# Reading a minibinder interface on a DUF779 protein

The target, a DUF779 domain-containing protein: MDTATDTALQAASDAAANRPDQSGIVPRVLATPAALELIAALRADHGALLFHQSGGCCDGSSPMCYPVGDFIVGDRDVHMGEIGGAPFYMSPSQFDYWKHTQLIIDVVPGRGGMFSLENGRDVRFLTRSRLFADEELDRLAPVGEGPAT

The starting binder, 70 residues long: QYYSEKEAQKLFEKMSKEVPSLEYFKENYEEIREKLKKLLEKNGYLGLTDEKMDEFMFHFKDWLERVKFQ

Co-folded model of the target and the binder:
């Protein structure tokens, strides 16, 4: 956790509703209801989707949403799980940064990264995060390496 | 409203032939940026502000790391 208290983070975490005590396996990535609705809309328009967590430069760290088949997932990319039926990946260096936190993908007003499919809808995907609790560490969902098969 | 990563990827691949390593990319950033801008303009990308070019360069570097120099 990079700050003391974050009301938006707490709200997004509560909305995602996938806390450790409820599922047994602790997922590494979740989506809020708003994010699930946007994913469903994008899937209807573009077909199967995937996410790749961008490393920040000019637009900050942002989850990027791509049509399956357009984006080449790297052989060393980390498969974190799925949100809304879409696999979620990140680079190894991004994983080193995020691995101790649960990612909670939300939607906020704004403009996404230049290649992300939600652009033009006046909203963007946003990665929120929380630190895993000590008791969760033994129950984290495993990661994969490279494109899921 | 969004740029196609698939279409940009074709130009990244072409541009990558001039980039032998990630070290070369870092050492020759401004030269590569100018060449990529010209390539994008030739291929219909208009209104390339400095901000948009910085974003393209970020994604080009990411593509190099993930695809060419993995």
């Amino acid at each position: 956790m990079d700050t003391a208290t974050d009301t938006a983070l707490q709200a997004a975490s509560d909305a995602a509703a996938n806390r450790p005590d409820q599922s047994g396996i602790v997922p590494r990535v979740l989506a809020t209801p708003a994010a699930l609705e946007l994913i469903a809309a994008l899937r209807a328009d573009h077909g199967a989707l995937l996410f790749h967590q961008s490393g920040g430069c000019c637009d900050g760290s942002s989850p990027m949403c791509y049509p399956v088949g357009d984006f080449i997932v790297g052989d060393r990319d980390v498969h974190m799980g799925e949100i809304g039926g879409a696999p979620f990946y990140m680079s190894p260096s991004q994983f080193d940064y995020w691995k101790h936190t649960q990612l909670i993908i939300d939607v906020v007003p704004g403009r996404g990264g230049m290649f992300s499919l939600e652009n033009g809808r006046d909203v963007r995907f946003l990665t929120r995060s929380r630190l895993f609790a000590d008791e969760e560490l033994d129950r984290l969902a495993p990661v994969g390496e490279g494109p899921a098969t | 409203q969004y740029y196609s990563e698939k279409e940009a990827q074709k130009l990244f691949e072409k541009m990558s032939k001039e980039v032998p390593s990630l070290e070369y990319f870092k050492e020759n950033y401004e030269e590569i940026r100018e060449k990529l801008k010209k390539l994008l303009e030739k291929n219909g990308y208009l209104g390339l502000t400095d901000e948009k070019m910085d974003e393209f360069m970020f994604h080009f570097k990411d593509w190099l790391e993930r695809v060419k120099f993995q």

The site consists mostly of target loops beside a few strand residues. One loop presents the hydrophobic Met114 and Phe115, another carries Asp70, Phe71 and Ile72, and a third holds Gly55 and Gly56. The binder meets them with its N-terminal loop and helices 1 and 3.

Every structure and outcome here comes from computation, and nothing has been measured. Each design is built on and compared with the parent, meaning the best design so far.

## Design 1: position 6

With aspartate in place of Lys6, the design ranks far worse. Lys6, in helix 1, lies against the target's Asp70, whereas the variant has no reliable binding pose. Putting one carboxylate beside another probably causes repulsion.

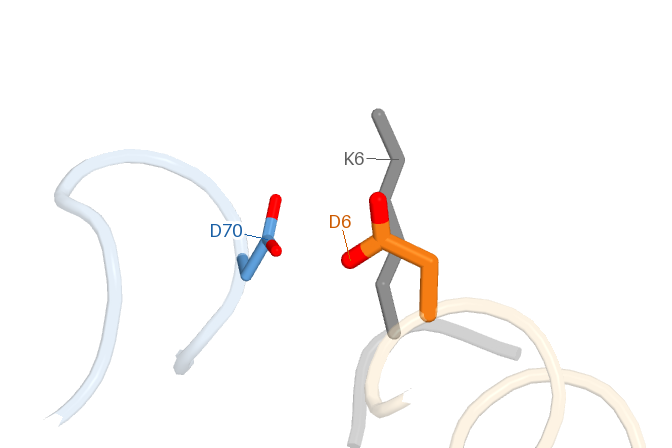
Aspartate in place of Lys6, overlaid on the parent's pose near Asp70, with the old side chain gray, the new one orange and the target blue. Here and below, any dashes link polar atoms that lie close in one sampled model; the description keeps to bonds found in a majority of the models.

## Design 2: positions 1 and 70

Leucine goes in place of both Gln1 and Gln70, and predicted affinity decreases. Either residue at position 1 only grazes the target's Asn119 and Gly120. At the binder's other end, Gln70 rests on the target's Asp75 and hydrogen-bonds to its backbone, while leucine makes no lasting contact. That lost bond is a plausible cause, though the replacements are not tested separately.

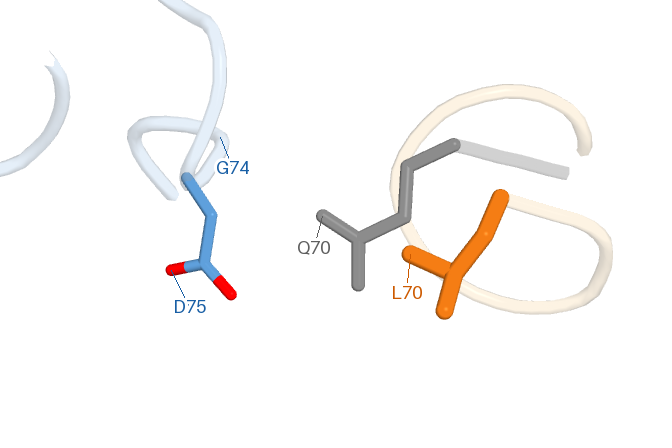
Leucine in place of Gln70, with the target's Gly74 and Asp75.

## Design 3: position 66

Methionine in place of Arg66 makes the modelled interaction much weaker. From helix 3, the arginine lies against the target's Phe71 and Gly74 and hydrogen-bonds to the backbone of Ile72. The variant finds no dependable pose. Methionine is long and flexible too, so the missing charge and hydrogen-bond donors probably matter.

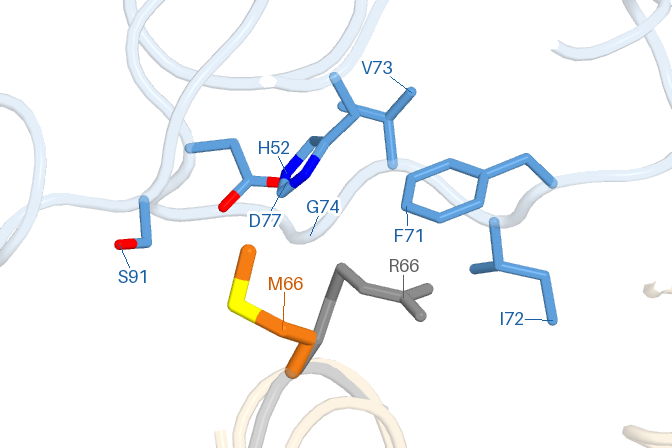
Methionine in place of Arg66, overlaid on the parent's pose near the target's Phe71, Ile72 and Gly74.

## Design 4: position 3

With leucine in place of Tyr3, predicted affinity decreases sharply. This tyrosine in the N-terminal loop covers the target's Met114 and Phe115, and its backbone hydrogen-bonds to that of Met114. With leucine, the binder cannot be placed with confidence, suggesting that hydrophobicity alone does not replace the tyrosine ring.

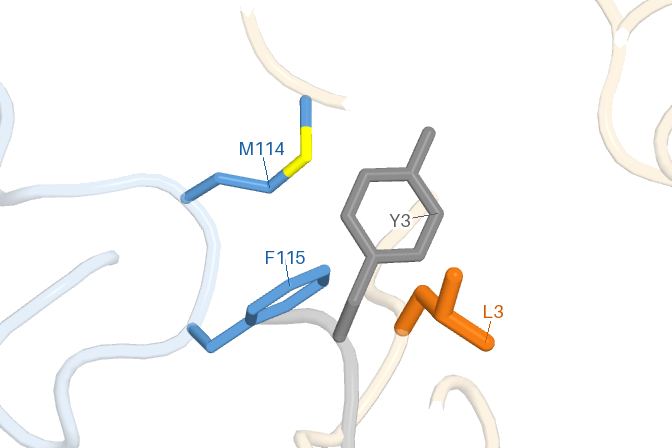
Leucine in place of Tyr3, with the target's Met114 and Phe115.

## Design 5: position 67

Alanine in place of Val67 ranks worse. Valine, late in helix 3, sits against the target's Ile72, which alanine hardly reaches. The binder's Glu5 also loses contact with the target's Phe71. In this parent, the small hydrophobic contact seems to help seat the binder.

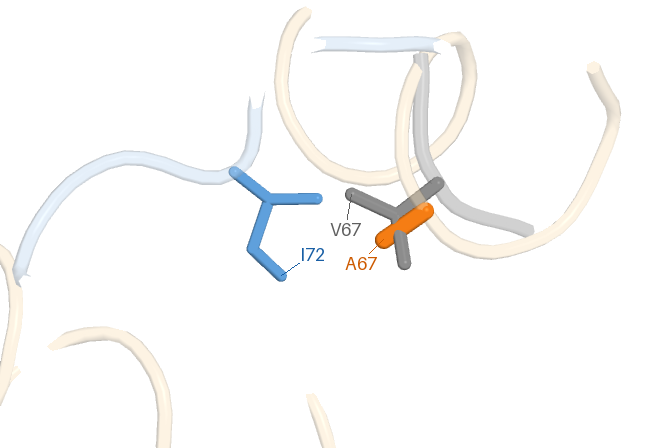
Alanine in place of Val67, beside the target's Ile72.

## Design 6: position 66

Leucine in place of Arg66 greatly weakens the modelled interaction. No reliable pose remains to show any of arginine's contacts with the target's Phe71, Ile72 and Gly74. Like methionine, leucine offers a nonpolar surface but has no side-chain donor for the Ile72 backbone, which may explain their shared result.

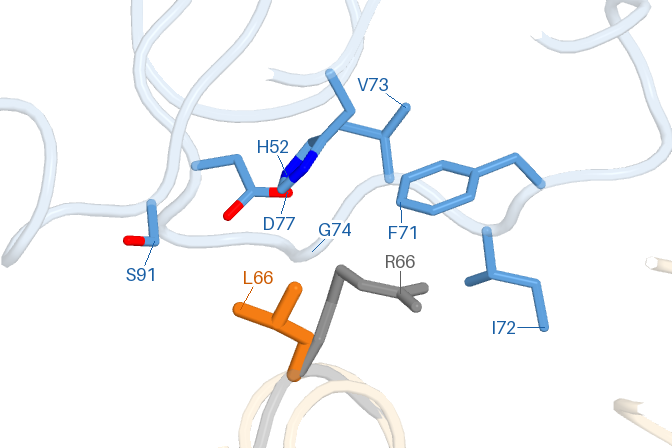
Leucine in place of Arg66, overlaid on the parent's pose near the target's Phe71, Ile72 and Gly74.

## Design 7: position 66

With aspartate in place of Arg66, the design ranks far worse, and its pose is uncertain. Aspartate is polar, but it is short and cannot donate arginine's hydrogen bond to the target's Ile72. It also brings negative charge near the target's Asp77, probably an added penalty.

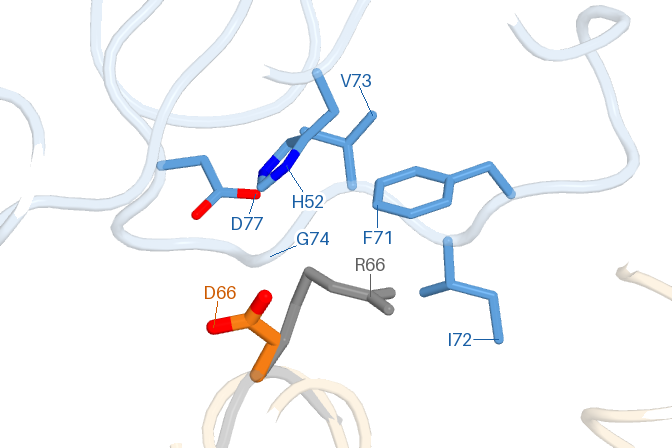
Aspartate in place of Arg66, overlaid on the parent's pose near the target's Phe71, Ile72 and Asp77.

## Design 8: positions 56 and 66

Methionine goes in place of both Phe56 and Arg66, and predicted affinity falls steeply. In the parent, Phe56 of helix 3 presses against the target's Met114 and Phe115; the variant has no trustworthy pose. Methionine at 66 does this much alone, so methionine at 56 cannot be judged.

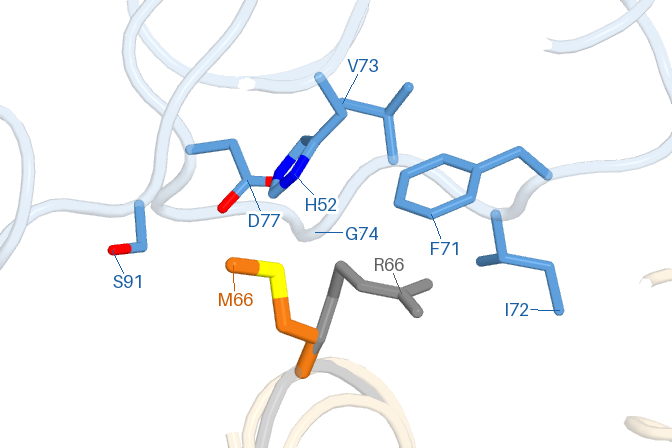
Methionine in place of Arg66, overlaid on the parent's pose near the target's Phe71, Ile72, Gly74 and Asp77.

## Design 9: positions 3 and 56

Phenylalanine in place of Tyr3, together with tyrosine in place of Phe56, makes the modelled interaction weaker. Tyr56 still meets the target's Met114 and Phe115, but Phe3 only brushes them and loses the backbone hydrogen bond. The binder's Tyr2 leaves the target's His46 and Leu117, and its Glu55 loses a hydrogen bond to the Met114 backbone. Either the removed or the added hydroxyl could be unsettling this cluster.

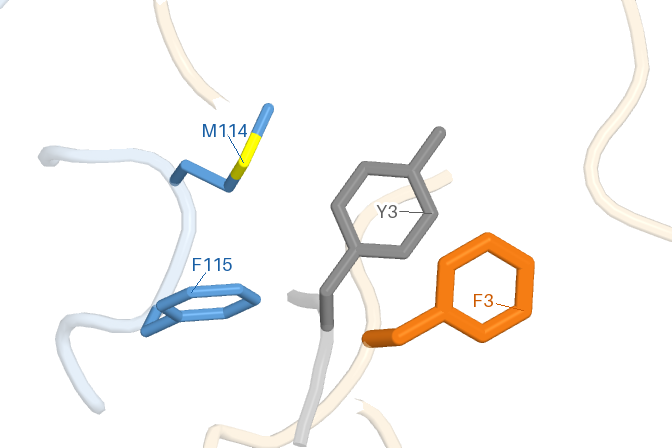
Phenylalanine in place of Tyr3, with the target's Met114 and Phe115.

## Design 10: positions 58 and 59

With isoleucine in place of Phe58 and leucine in place of His59, predicted affinity is about unchanged, and the parent stays. Phe58 spans the target's Gly55, Gly56 and Cys57, while isoleucine reaches only Gly55. Leu59 keeps histidine's contacts with the target's Met114 and Phe115 and adds Met64. Elsewhere, the binder's Asp62 gains a hydrogen bond to the target's Gly55 backbone, but Tyr3 loses its bond to Met114. Gains and losses may cancel.

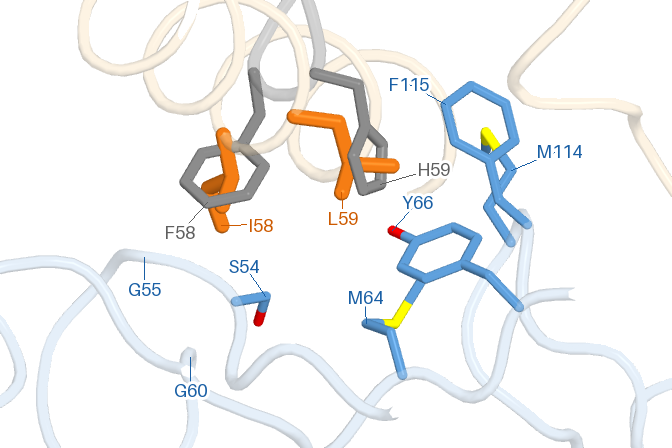
Isoleucine in place of Phe58 and leucine in place of His59, with the target's Gly55, Met64, Met114 and Phe115.

## Design 11: positions 2 and 5

With arginine in place of Tyr2 and tyrosine in place of Glu5, predicted affinity increases, and this design becomes the parent. Tyr2 touches the target's His46 and Leu117; arginine instead runs along Phe115, Ser116, Leu117 and Asn119 and hydrogen-bonds to the Phe115 backbone. In helix 1, Tyr5 keeps glutamate's contacts with the target's Tyr66, Phe71 and Phe115 and adds Asp70. A ring plausibly suits those aromatic neighbours better than a carboxylate, but either replacement could account for the gain.

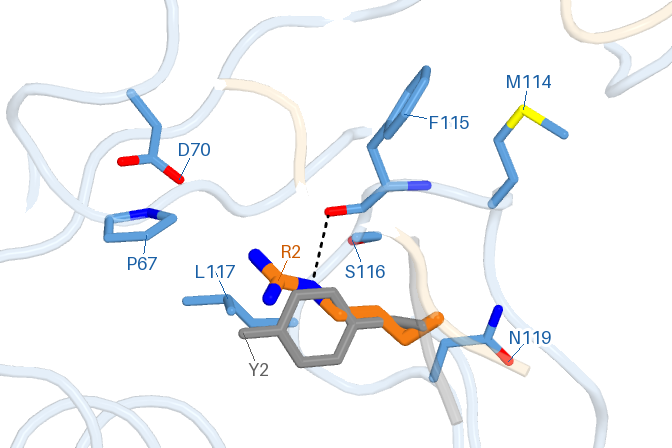
Arginine in place of Tyr2, with the target's Asp70, Phe115, Ser116, Leu117 and Asn119.

## Design 12: positions 9 and 62

Glutamate in place of both Gln9 and Asp62 ranks better, and both are carried forward. Gln9 hydrogen-bonds to the target's Asp70 backbone and touches Ile72, whereas Glu9 has no stable contact. In helix 3, Asp62 merely skims the target's Phe71, but the longer Glu62 hydrogen-bonds to Ser54 and the Gly55 backbone.

The binder's Arg2 gains a salt bridge with the target's Asp70 and contact with Pro67, and its Ser4 hydrogen-bonds to Asp70. Meanwhile, the binder's Val67 and Gln70 lose their target contacts. The new polar bonds appear to outweigh the losses, though neither replacement can be credited alone.

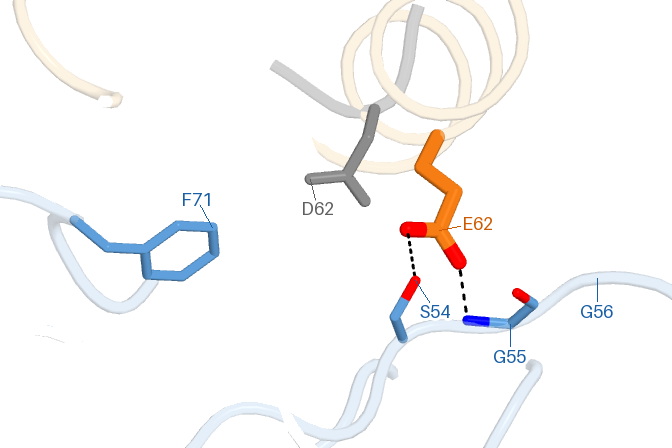
Glutamate in place of Asp62, with the target's Ser54, Gly55 and Phe71.

## Design 13: position 59

Aspartate in place of His59 ranks far worse. In this parent, histidine contacts the target's Met64, Met114 and Phe115, and aspartate retains only Phe115. The binder's Arg2 and Glu55 lose contacts too. Since leucine is tolerated here in design 10, the likely problem is a short, charged side chain among hydrophobic neighbours.

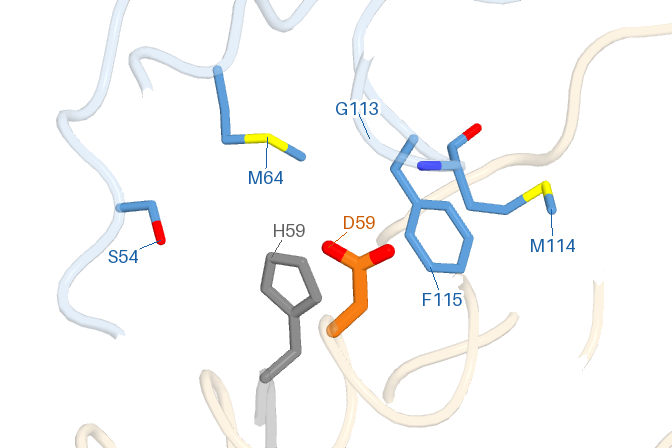
Aspartate in place of His59, with the target's Met64, Met114 and Phe115.

## Design 14: position 67

With glutamate in place of Val67, the modelled interaction gets stronger, giving a new parent. Neither residue makes sustained contact with the target, but the binder's neighbouring Arg66 gains a salt bridge with the target's Asp77, so the benefit may be indirect. Unlike in design 5, valine is already away from the target's Ile72 and has no contact to lose.

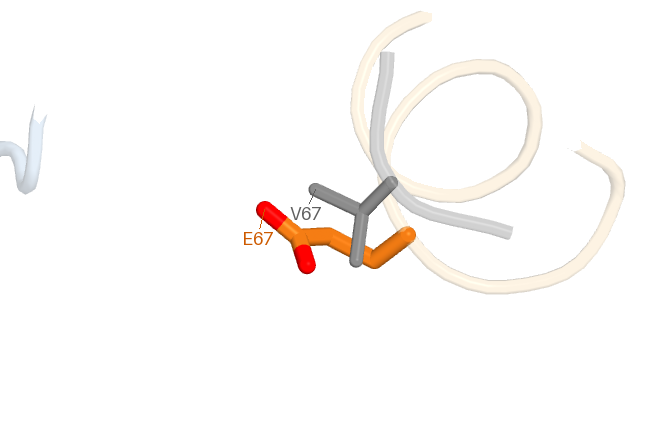
Glutamate in place of Val67, with no target residue close enough to be drawn.

## Design 15: position 3

Isoleucine in place of Tyr3 brings a large decrease in predicted affinity. Yet isoleucine keeps the backbone hydrogen bond and still touches the target's Met114 and Phe115; only the contact between the binder's Arg2 and the target's Ser116 disappears. The contacts do not explain so large a drop.

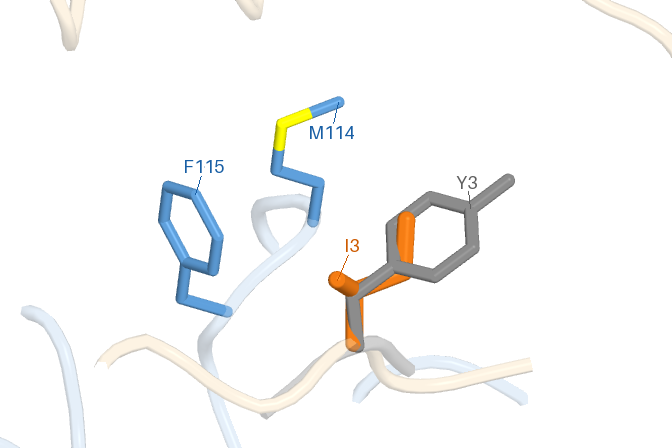
Isoleucine in place of Tyr3, with the target's Met114 and Phe115.

## Design 16: position 2

Tyrosine in place of Arg2 weakens the modelled interaction. The restored tyrosine returns to the target's His46 and Leu117, giving up the Asp70 salt bridge, the Phe115 backbone hydrogen bond and contacts with Pro67, Ser116 and Asn119. This single reversal shows that arginine contributes in the current parent, probably through its reach and charge.

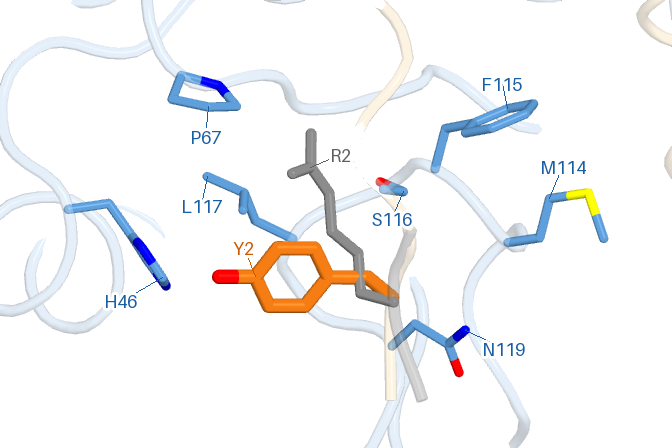
Tyrosine in place of Arg2, with the target's His46, Pro67, Phe115 and Leu117.

## Design 17: positions 5 and 66

With isoleucine in place of Tyr5 and tyrosine in place of Arg66, the design ranks far worse. Ile5 keeps all of its predecessor's target partners. The binder's Tyr66 leaves the target's Phe71 and Ile72 for Gly74, Ser91 and Pro92, and a hydrogen bond replaces the salt bridge to Asp77. Earlier results make losing arginine the likelier cause, but isoleucine may contribute.

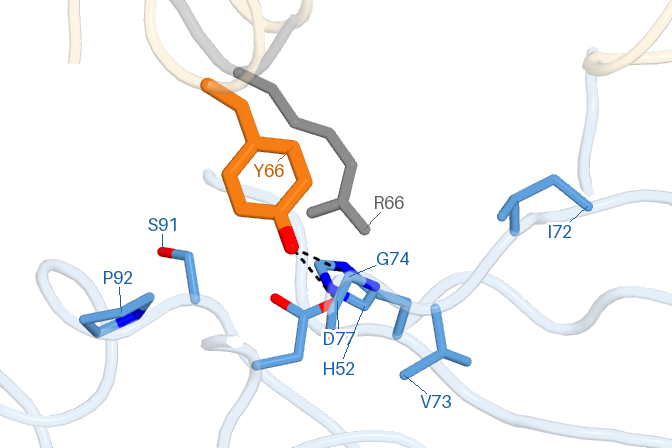
Tyrosine in place of Arg66, with the target's Ile72, Gly74, Asp77, Ser91 and Pro92.

## Design 18: position 56

Serine in place of Phe56 greatly decreases predicted affinity. The phenylalanine ring covers the target's Met114 and Phe115, while serine scarcely reaches Met114. The binder's Tyr45 picks up contact with Met114, but apparently cannot make up for the lost hydrophobic packing.

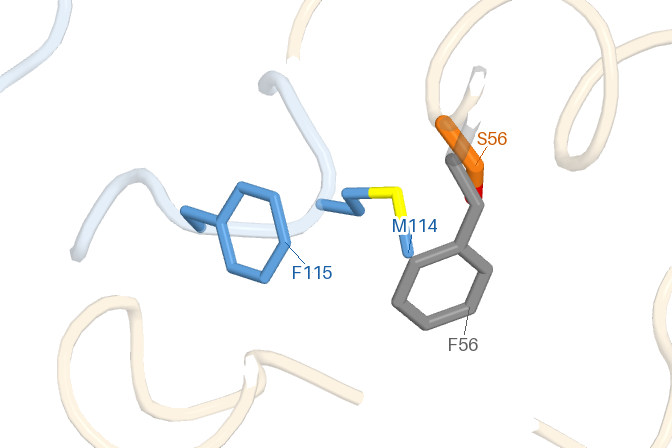
Serine in place of Phe56, with the target's Met114 and Phe115.

## What the target wants from a binder

Design 14 is the best overall, ranking far better than the start with a confidently predicted interface. It carries five replacements: Arg2, Tyr5, Glu9, Glu62 and Glu67.

Its sequence: QRYSYKEAEKLFEKMSKEVPSLEYFKENYEEIREKLKKLLEKNGYLGLTDEKMDEFMFHFKEWLEREKFQ

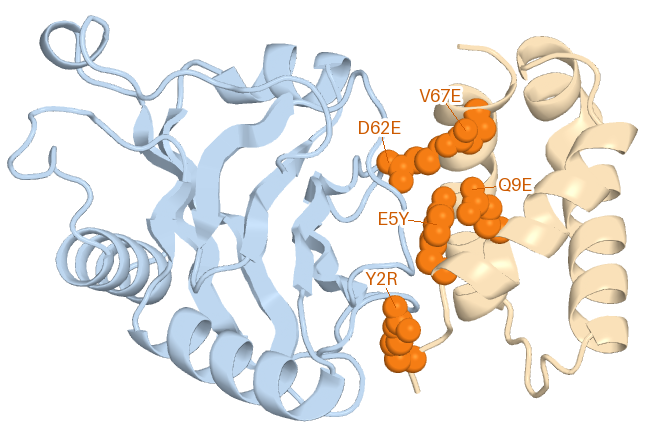
The final complex, with the target pale blue, the binder pale orange and the side chains that differ from the start as orange spheres.

The predictions favor close packing around the target's Met114 and Phe115, supplied by the binder's Tyr3, Phe56 and His59. Every design that replaces Tyr3 ranks worse, even with phenylalanine. Position 56 appears to need a large hydrophobic side chain, and position 59 an uncharged one of some bulk.

Around this core, they favor long, positive side chains facing the target's aspartates. The binder's Arg2 and Lys6 meet Asp70, and its Arg66 reaches both Asp77 and the Ile72 backbone. The binder's Tyr5, against the target's aromatic residues, and Glu62, bonding to Ser54 and Gly55, also fit, though each arrives with a second replacement. Glutamate is favored at binder position 67 once that position no longer touches the target.

The replacements to avoid, by these predictions, are aspartate at binder positions 6 or 59, an aliphatic residue at 3, serine at 56, and any of the tested substitutes for Arg66.